A tyrosine sits amid lysines and arginines on one face of the target, UPF0235 protein EYN52_12235 from unclassified Alphaproteobacteria. A 63-residue minibinder is modelled with two helices against this face. Nothing here was made or tested: structures and outcomes alike are computed.

Target, possibly one domain of the protein: MSSRPFIATEDGVTVFIRATTKASRAGATGIYKDCQNKNFLSLSVTVSAVKGYANKRIIKELAKICGVAPRRVTLCAGAYGRHKRFHVSGDPVALSAALNRAVP

Starting binder: SIEDLTVDQLDDLVDSFFDAIEAAEKGGSSSSSSSAGGITDADRKLLDRAWDVYLDKSAAAES

Here is the predicted structure of the unmutated complex.
């Protein structure tokens, strides 16, 4: 609905991620709403200063949440920022259901 | 070799690399016994190769 951090597409879902550094374990931690009321899935990853590894950890976590192979998860925007956009290819109904279950 | 590992073995391997990199970045706080050293360029290259093989094998297993 209006608080969802993802949008269904014809070939999957677009997921809006806020990578957070405050937890010592990976996982979805909630919904972050920015100052323009845009919703992000807050995803706890262990942050690495080494380039690109945080994005790889996010790919593995999203694939696990969605029940898909990691190759189906593609970084679309925000490679070096904490507000990122990913696309997950697959059945949009099944993917949306999986993402809804992951939001606390 | 890395190409011979299963998807499950590769999944564990890349997680171990990610954990080692994080531990190296956090190393230097309190350490009576150190389990993590520095990460070399060779280690990073090996992780990048392992990641690529992991993606390829997991995609092939799916369909």
């Amino acid at each position: 609905m209006s608080s969802r951090p993802f949008i269904a597409t014809e070939d999957g879902v677009t997921v809006f991620i806020r990578a957070t550094t405050k937890a010592s374990r990976a996982g979805a931690t909630g919904i972050y709403k920015d100052c323009q009321n845009k919703n992000f899935l807050s995803l706890s990853v262990t942050v690495s200063a080494v380039k690109g590894y945080a994005n790889k950890r996010i790919i593995k976590e999203l694939a696990k949440i969605c029940g898909v192979a990691p190759r189906r998860v593609t970084l679309c925007a925000g490679a070096y920022g904490r507000h990122k956009r990913f696309h997950v290819s697959g059945d949009p109904v099944a993917l949306s259901a999986a993402l809804n279950r992951a939001v606390p | 070799s890395i190409e011979d590992l299963t998807v499950d073995q590769l999944d564990d391997l890349v997680d171990s690399f990610f954990d080692a990199i994080e531990a190296a970045e956090k190393g230097g706080s309190s350490s009576s016994s150190s389990s993590a050293g520095g990460i070399t360029d060779a280690d990073r290259k090996l992780l990048d190769r392992a990641w690529d093989v992991y993606l390829d094998k997991s995609a092939a297993a799916e369909s």

Mutations always belong to the binder. Each mutant is built from and compared with the working design, the best so far.

## Position 58

Is S58A predicted to harm or help the complex? Neither, so it is set aside. In binder helix 2, serine only grazes target A69 and P70, while alanine rests against P70. Binder D56 loses its salt bridge to target R71, possibly offsetting that closer fit.

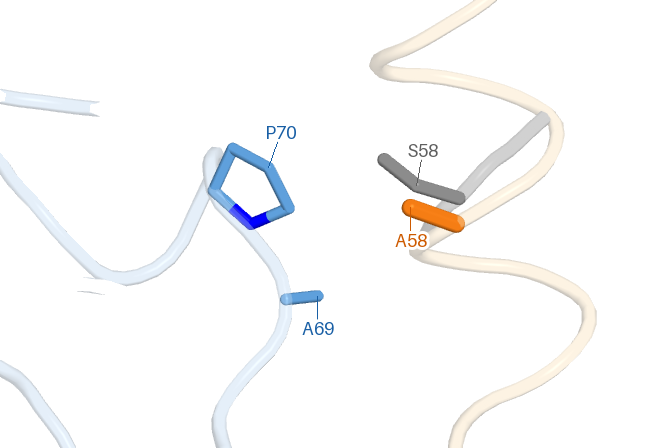
S58A beside target A69 and P70, with the old side chain gray, the new one orange and target residues blue. Here and below, any dashes link polar atoms that lie close in one sampled model; the discussion ignores those that don't recur across predictions.

## Positions 11 and 21

What does D11T/I21Y do to the complex's predicted strength? It weakens it. In helix 1, D11 formed a salt bridge with target K60 and I21 lay against target Y53. The mutant cannot be placed reliably, so lost charge and added bulk both remain suspects.

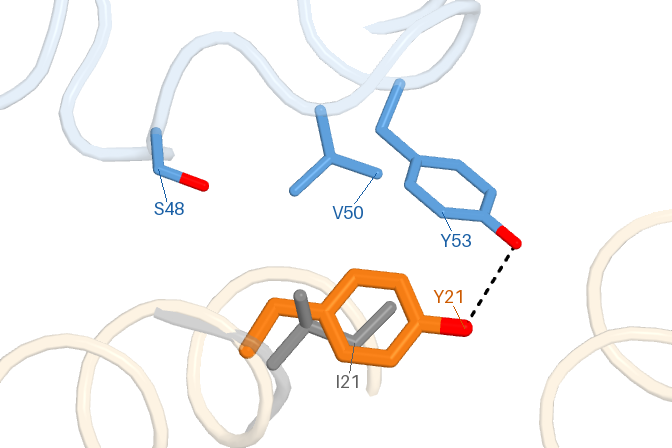
I21Y with target S48, V50 and Y53.

## Positions 6 and 22

How does T6S/E22A change predicted affinity? It probably raises it, and both mutations enter the working design. Loop residue 6 has no lasting target contact either way. In helix 1, alanine gives up glutamate's hydrogen bond to target T46 but still touches it, and binder R44 gains contact with target K51. That hydrogen bond seems dispensable, though neither mutation can claim the gain alone.

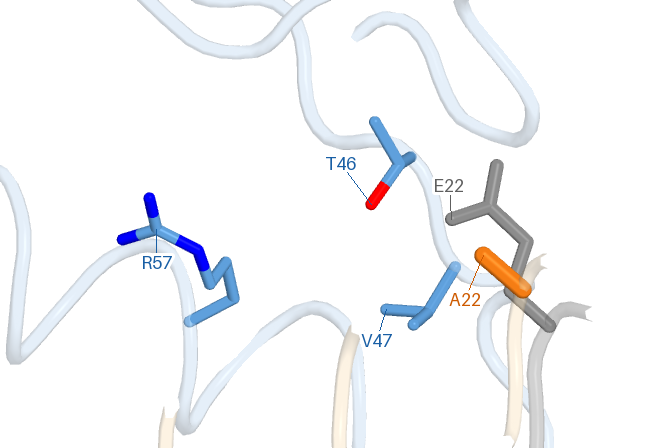
E22A with target T46, V47 and R57.

## Position 15

Does D15E hurt or help modelled binding? Neither, and D15 stays. The longer acid in helix 1 keeps the salt bridge to target K60, leans against that lysine and also pairs with target R57. Exposed ion pairs compete with water, which may be why another adds little.

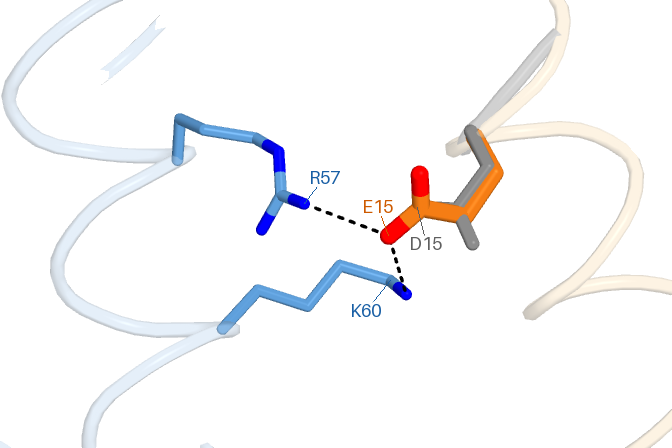
D15E with target R57 and K60.

## Positions 21 and 56

How does I21E/D56G compare with the working design? It is predicted to fall far short, with no dependable bound arrangement. I21 lay against target V47 and Y53, and D56 paired with target R71. Glutamate brings charge to a nonpolar contact, while glycine removes an acid and may loosen helix 2. Either could be responsible.

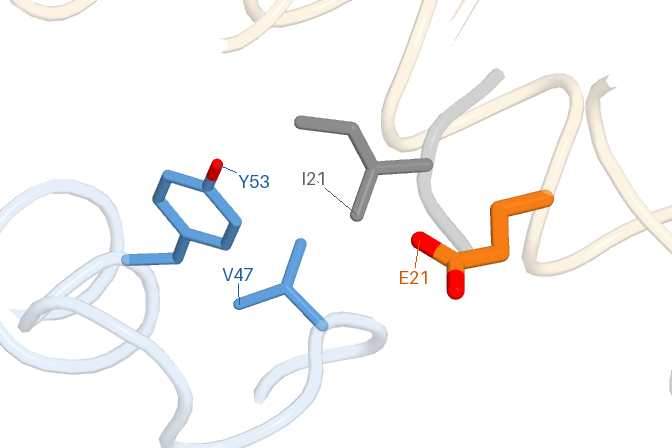
I21E with target V47 and Y53.

## Position 14

Is V14D expected to hold the target more firmly? No, much less firmly. This helix 1 valine rested against target K60, and the mutant finds no convincing placement. An acid beside lysine looks attractive, but lysine also has a hydrocarbon stem, which probably suits a compact nonpolar neighbour.

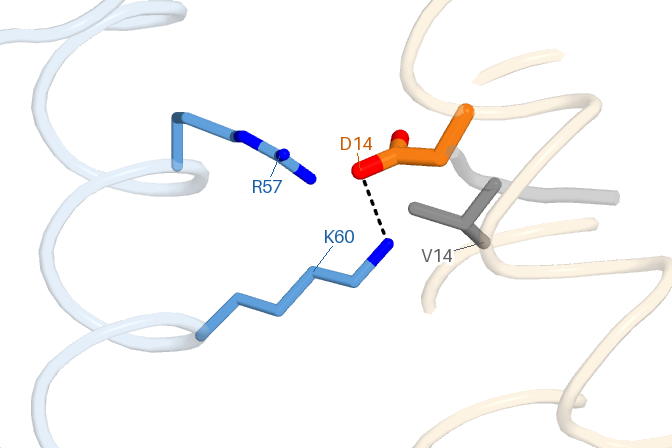
V14D with target R57 and K60.

## Position 47

Is L47F harmful or helpful in the model? Helpful, and it is carried forward. Leucine in helix 2 touched target Y53, whereas phenylalanine reaches both Y53 and K56. The broad ring plausibly covers the tyrosine and lysine stem together, outweighing the contact with Y53 that binder F18 loses.

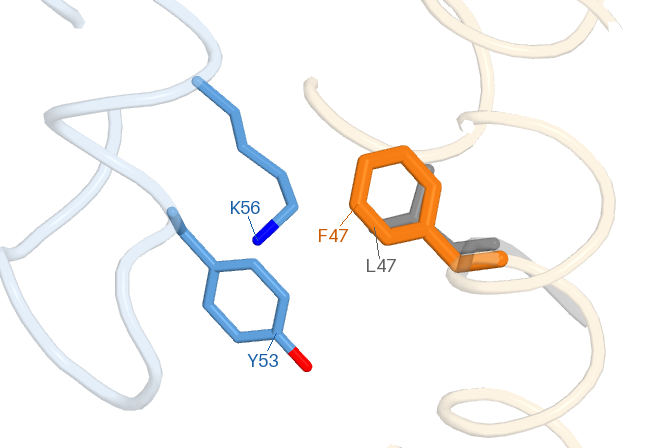
L47F with target Y53 and K56.

## Positions 6, 16 and 22

What does S6T/S16A/A22E do to the computed strength of the complex? It weakens it. Residues 6 and 16 stay without regular target contacts. The restored glutamate touches target T46, as alanine did, without recovering its hydrogen bond. This fits a preference for alanine at 22 but does not isolate it.

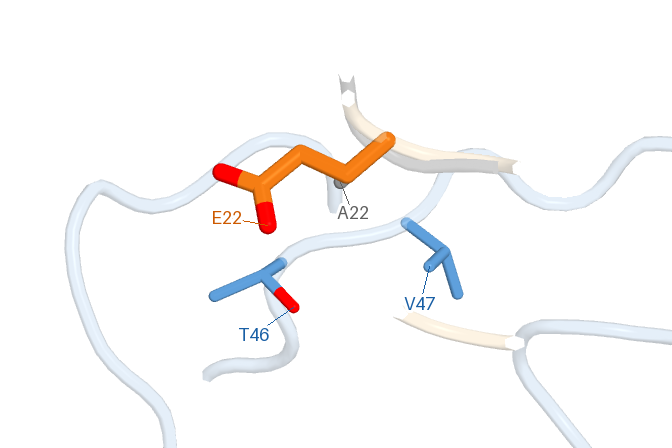
A22E with target T46 and V47.

## Position 32

How does S32H change expected affinity? It probably raises it, and the working design takes the histidine. Neither version of this loop residue holds on to the target. Binder A59 gains contact with target R71, but the contacts offer no direct explanation.

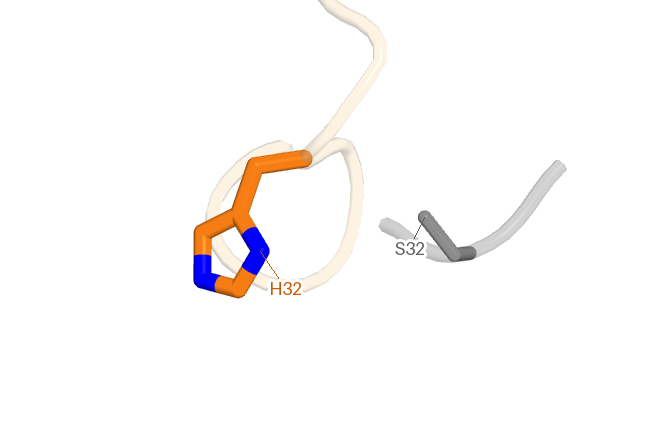
S32H, with the old binder laid onto the new pose and no target residue close enough to draw.

## Position 58 again

Does S58I hurt or help predicted binding? It hurts greatly. Serine skimmed target A69 and P70; isoleucine meets R71 instead, and the binder shifts. Binder F18, R44 and F47 lose contact with target V47, K51 and K56, respectively. Since alanine was tolerated, the branched side chain probably takes too much room.

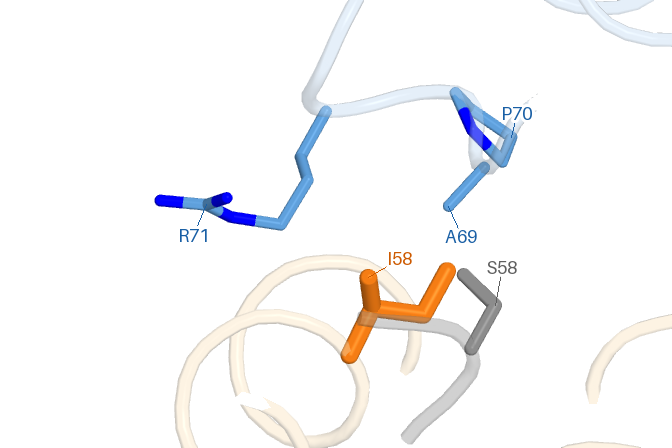
S58I with target A69, P70 and R71.

## Positions 31, 44 and 58

How does S31K/R44A/S58A fare against the working design? It is predicted to do better, and all three are kept. Loop residue 31 stays clear of the target, and 58 still brushes target A69 and P70. R44 in helix 2 touched target K51 and Y53, hydrogen-bonding to the latter; alanine hardly reaches them. Binder D41 now pairs with K51, while binder F18 leaves target V47. Removing a positive charge beside K51 may help, but R44A is never tried alone.

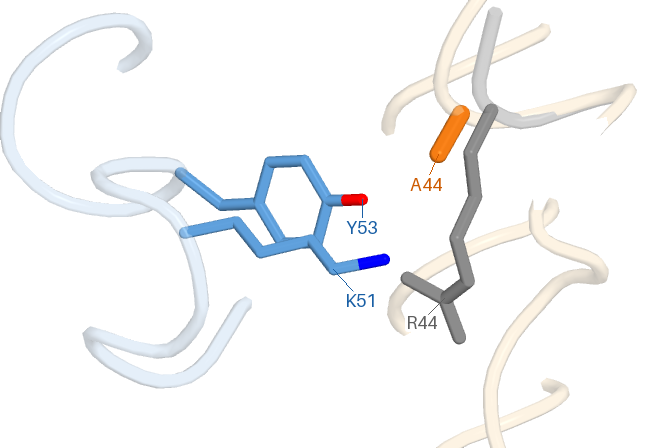
R44A with target K51 and Y53.

## Position 14 again

Does V14W leave the target bound more firmly in the model? No, far less firmly. Tryptophan touches target K60 as valine did, and binder F18, I39 and A44 gain contacts with target V47, Y53 and K51, respectively. The contacts do not explain the drop. Together with V14D, it suggests that both size and nonpolar character matter here.

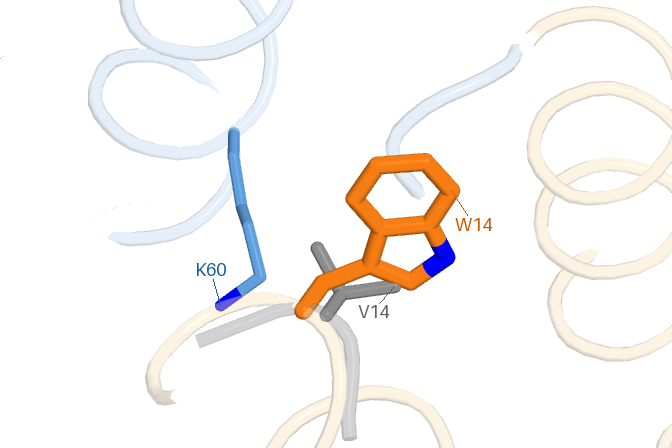
V14W with target K60.

## Position 18

Is F18E expected to harm or help the complex? It harms it badly. The ring in helix 1 lay against target K56 and R57. Glutamate pairs with R57 and touches target V47, but leaves K56. Binder D15 and D48 gain salt bridges to R57 and K56, while binder V14 loses target K60. Extra ion pairs apparently cannot replace nonpolar cover over these long side chains.

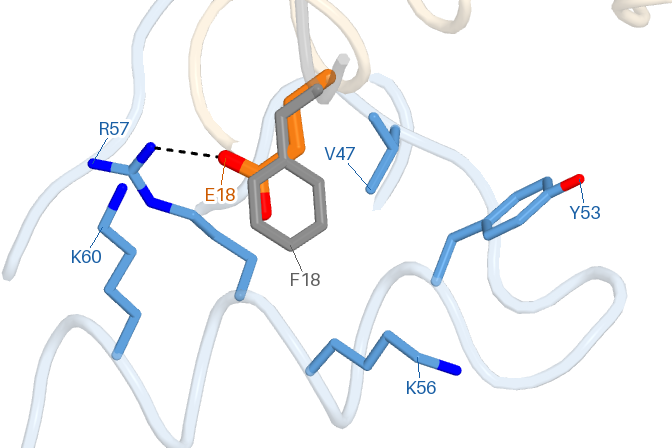
F18E with target V47, Y53, K56, R57 and K60.

## Position 55

What does L55A do to the modelled strength of the complex? Nothing notable, and L55 remains. Leucine in helix 2 touched target P70, whereas alanine touches R71. Binder W51 takes up contact with P70 and binder D52 pairs with R71, so neighbours may compensate.

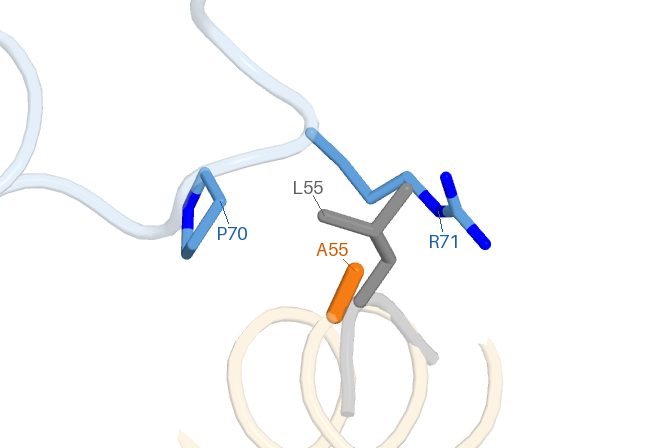
L55A with target P70 and R71.

## Positions 51, 58 and 62

How does W51E/A58V/E62W change predicted affinity? It probably lowers it sharply, and the mutant's placement is uncertain. Along helix 2, W51 covered target K56 and I59, and A58 lay just beside target A69 and P70. E62 hydrogen-bonded to the A69 backbone and paired with target R72. Lost ring contacts, crowding and a lost acid could each contribute.

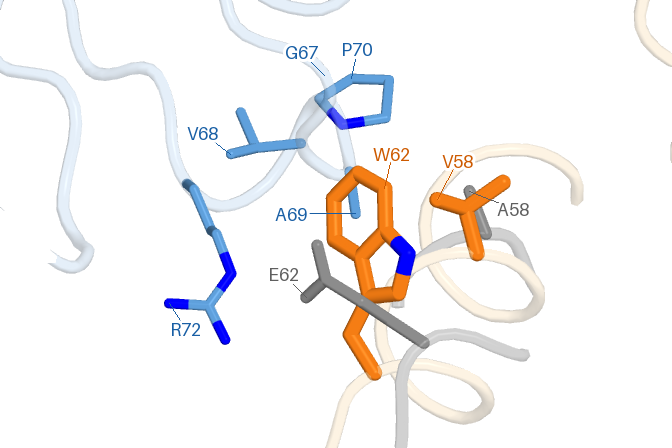
E62W and A58V, laid onto the earlier design's pose, with target G67, V68, A69, P70 and R72.

## Positions 15, 21 and 56

Does D15N/I21V/D56E hurt or help computed binding? It hurts a great deal. N15 offers target K60 a hydrogen bond in place of a salt bridge, and E56 scarcely reaches target R71, the partner of D56. V21 still touches target V47 and Y53. Two lost ion pairs are a plausible cause, though the smaller valine may share the blame.

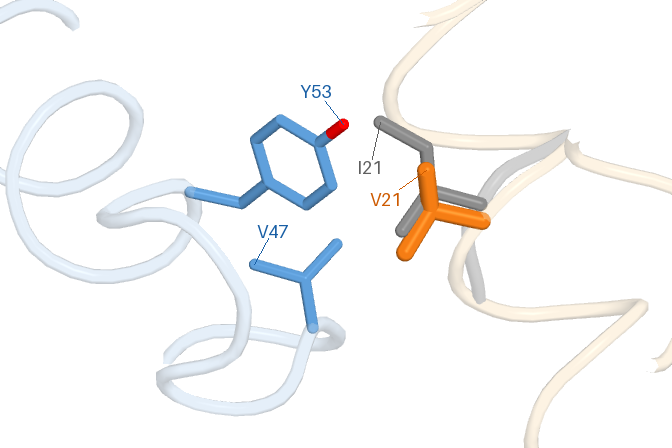
I21V with target V47 and Y53.

## Position 22

How does A22L measure up to the working design? It is predicted to underperform. Leucine touches target T46 just as alanine did, and binder F18 regains target V47. The contacts reveal no cause, but the glutamate comparisons also hint that a small residue suits this spot.

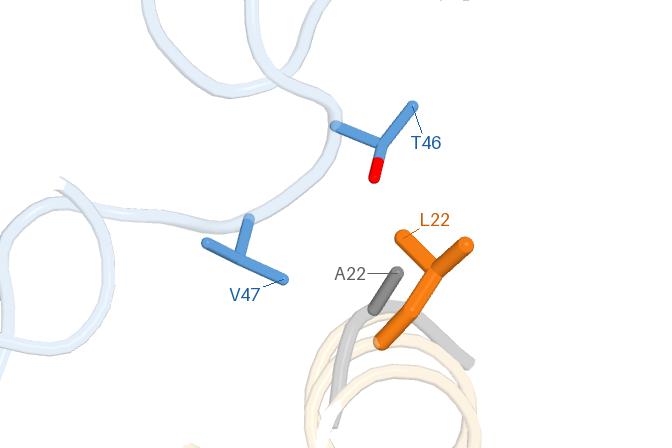
A22L with target T46 and V47.

## Positions 58 and 62

Is A58L/E62K predicted to grip the target more firmly? No, less firmly. Leucine presses against target P70, which alanine only brushed. Lysine still touches target A69 but loses glutamate's backbone hydrogen bond and its salt bridge to target R72. Charge repulsion, crowding or both could be at work.

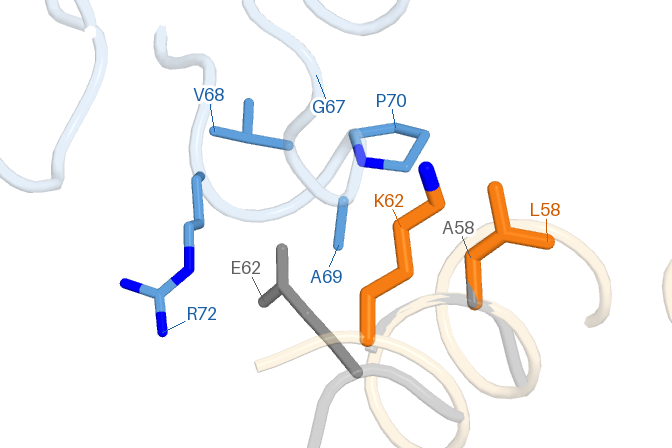
E62K and A58L with target G67, V68, A69, P70 and R72.

## What this target wants

The best design carries T6S/E22A/S31K/S32H/R44A/L47F/S58A and is predicted to bind far better than the start, with a confidently modelled interface.

Final binder: SIEDLSVDQLDDLVDSFFDAIAAAEKGGSSKHSSSAGGITDADAKLFDRAWDVYLDKAAAAES

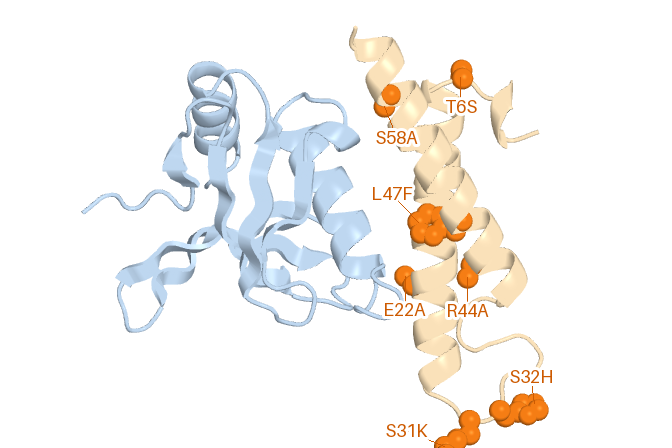
The whole final complex, target pale blue and binder pale orange, with side chains that differ from the start as orange spheres.

The predictions favor a nonpolar centre on this positively charged site. Binder F18 covers target K56 and R57, F47 covers Y53 and K56, and compact V14 meets K60. Binder I21 against target V47 and Y53, and W51 against K56 and I59, look worth keeping, although they change only in combined mutants. Binder Y54, never varied, touches target K60 and P70.

Around that centre, the models favor acids: binder D11 and D15 for target K60, D41 for K51, D56 for R71 and E62 for R72, though none is shown to be essential alone. Binder E25 hydrogen-bonds to target S48. Position 15 accepts either acid, and 55 tolerates alanine.

Finally, the predictions favor small side chains at binder positions 22 and 58. They argue against bulk at 14, and against trading the nonpolar residues at 14 or 18 for acids, however inviting the nearby positive charges look.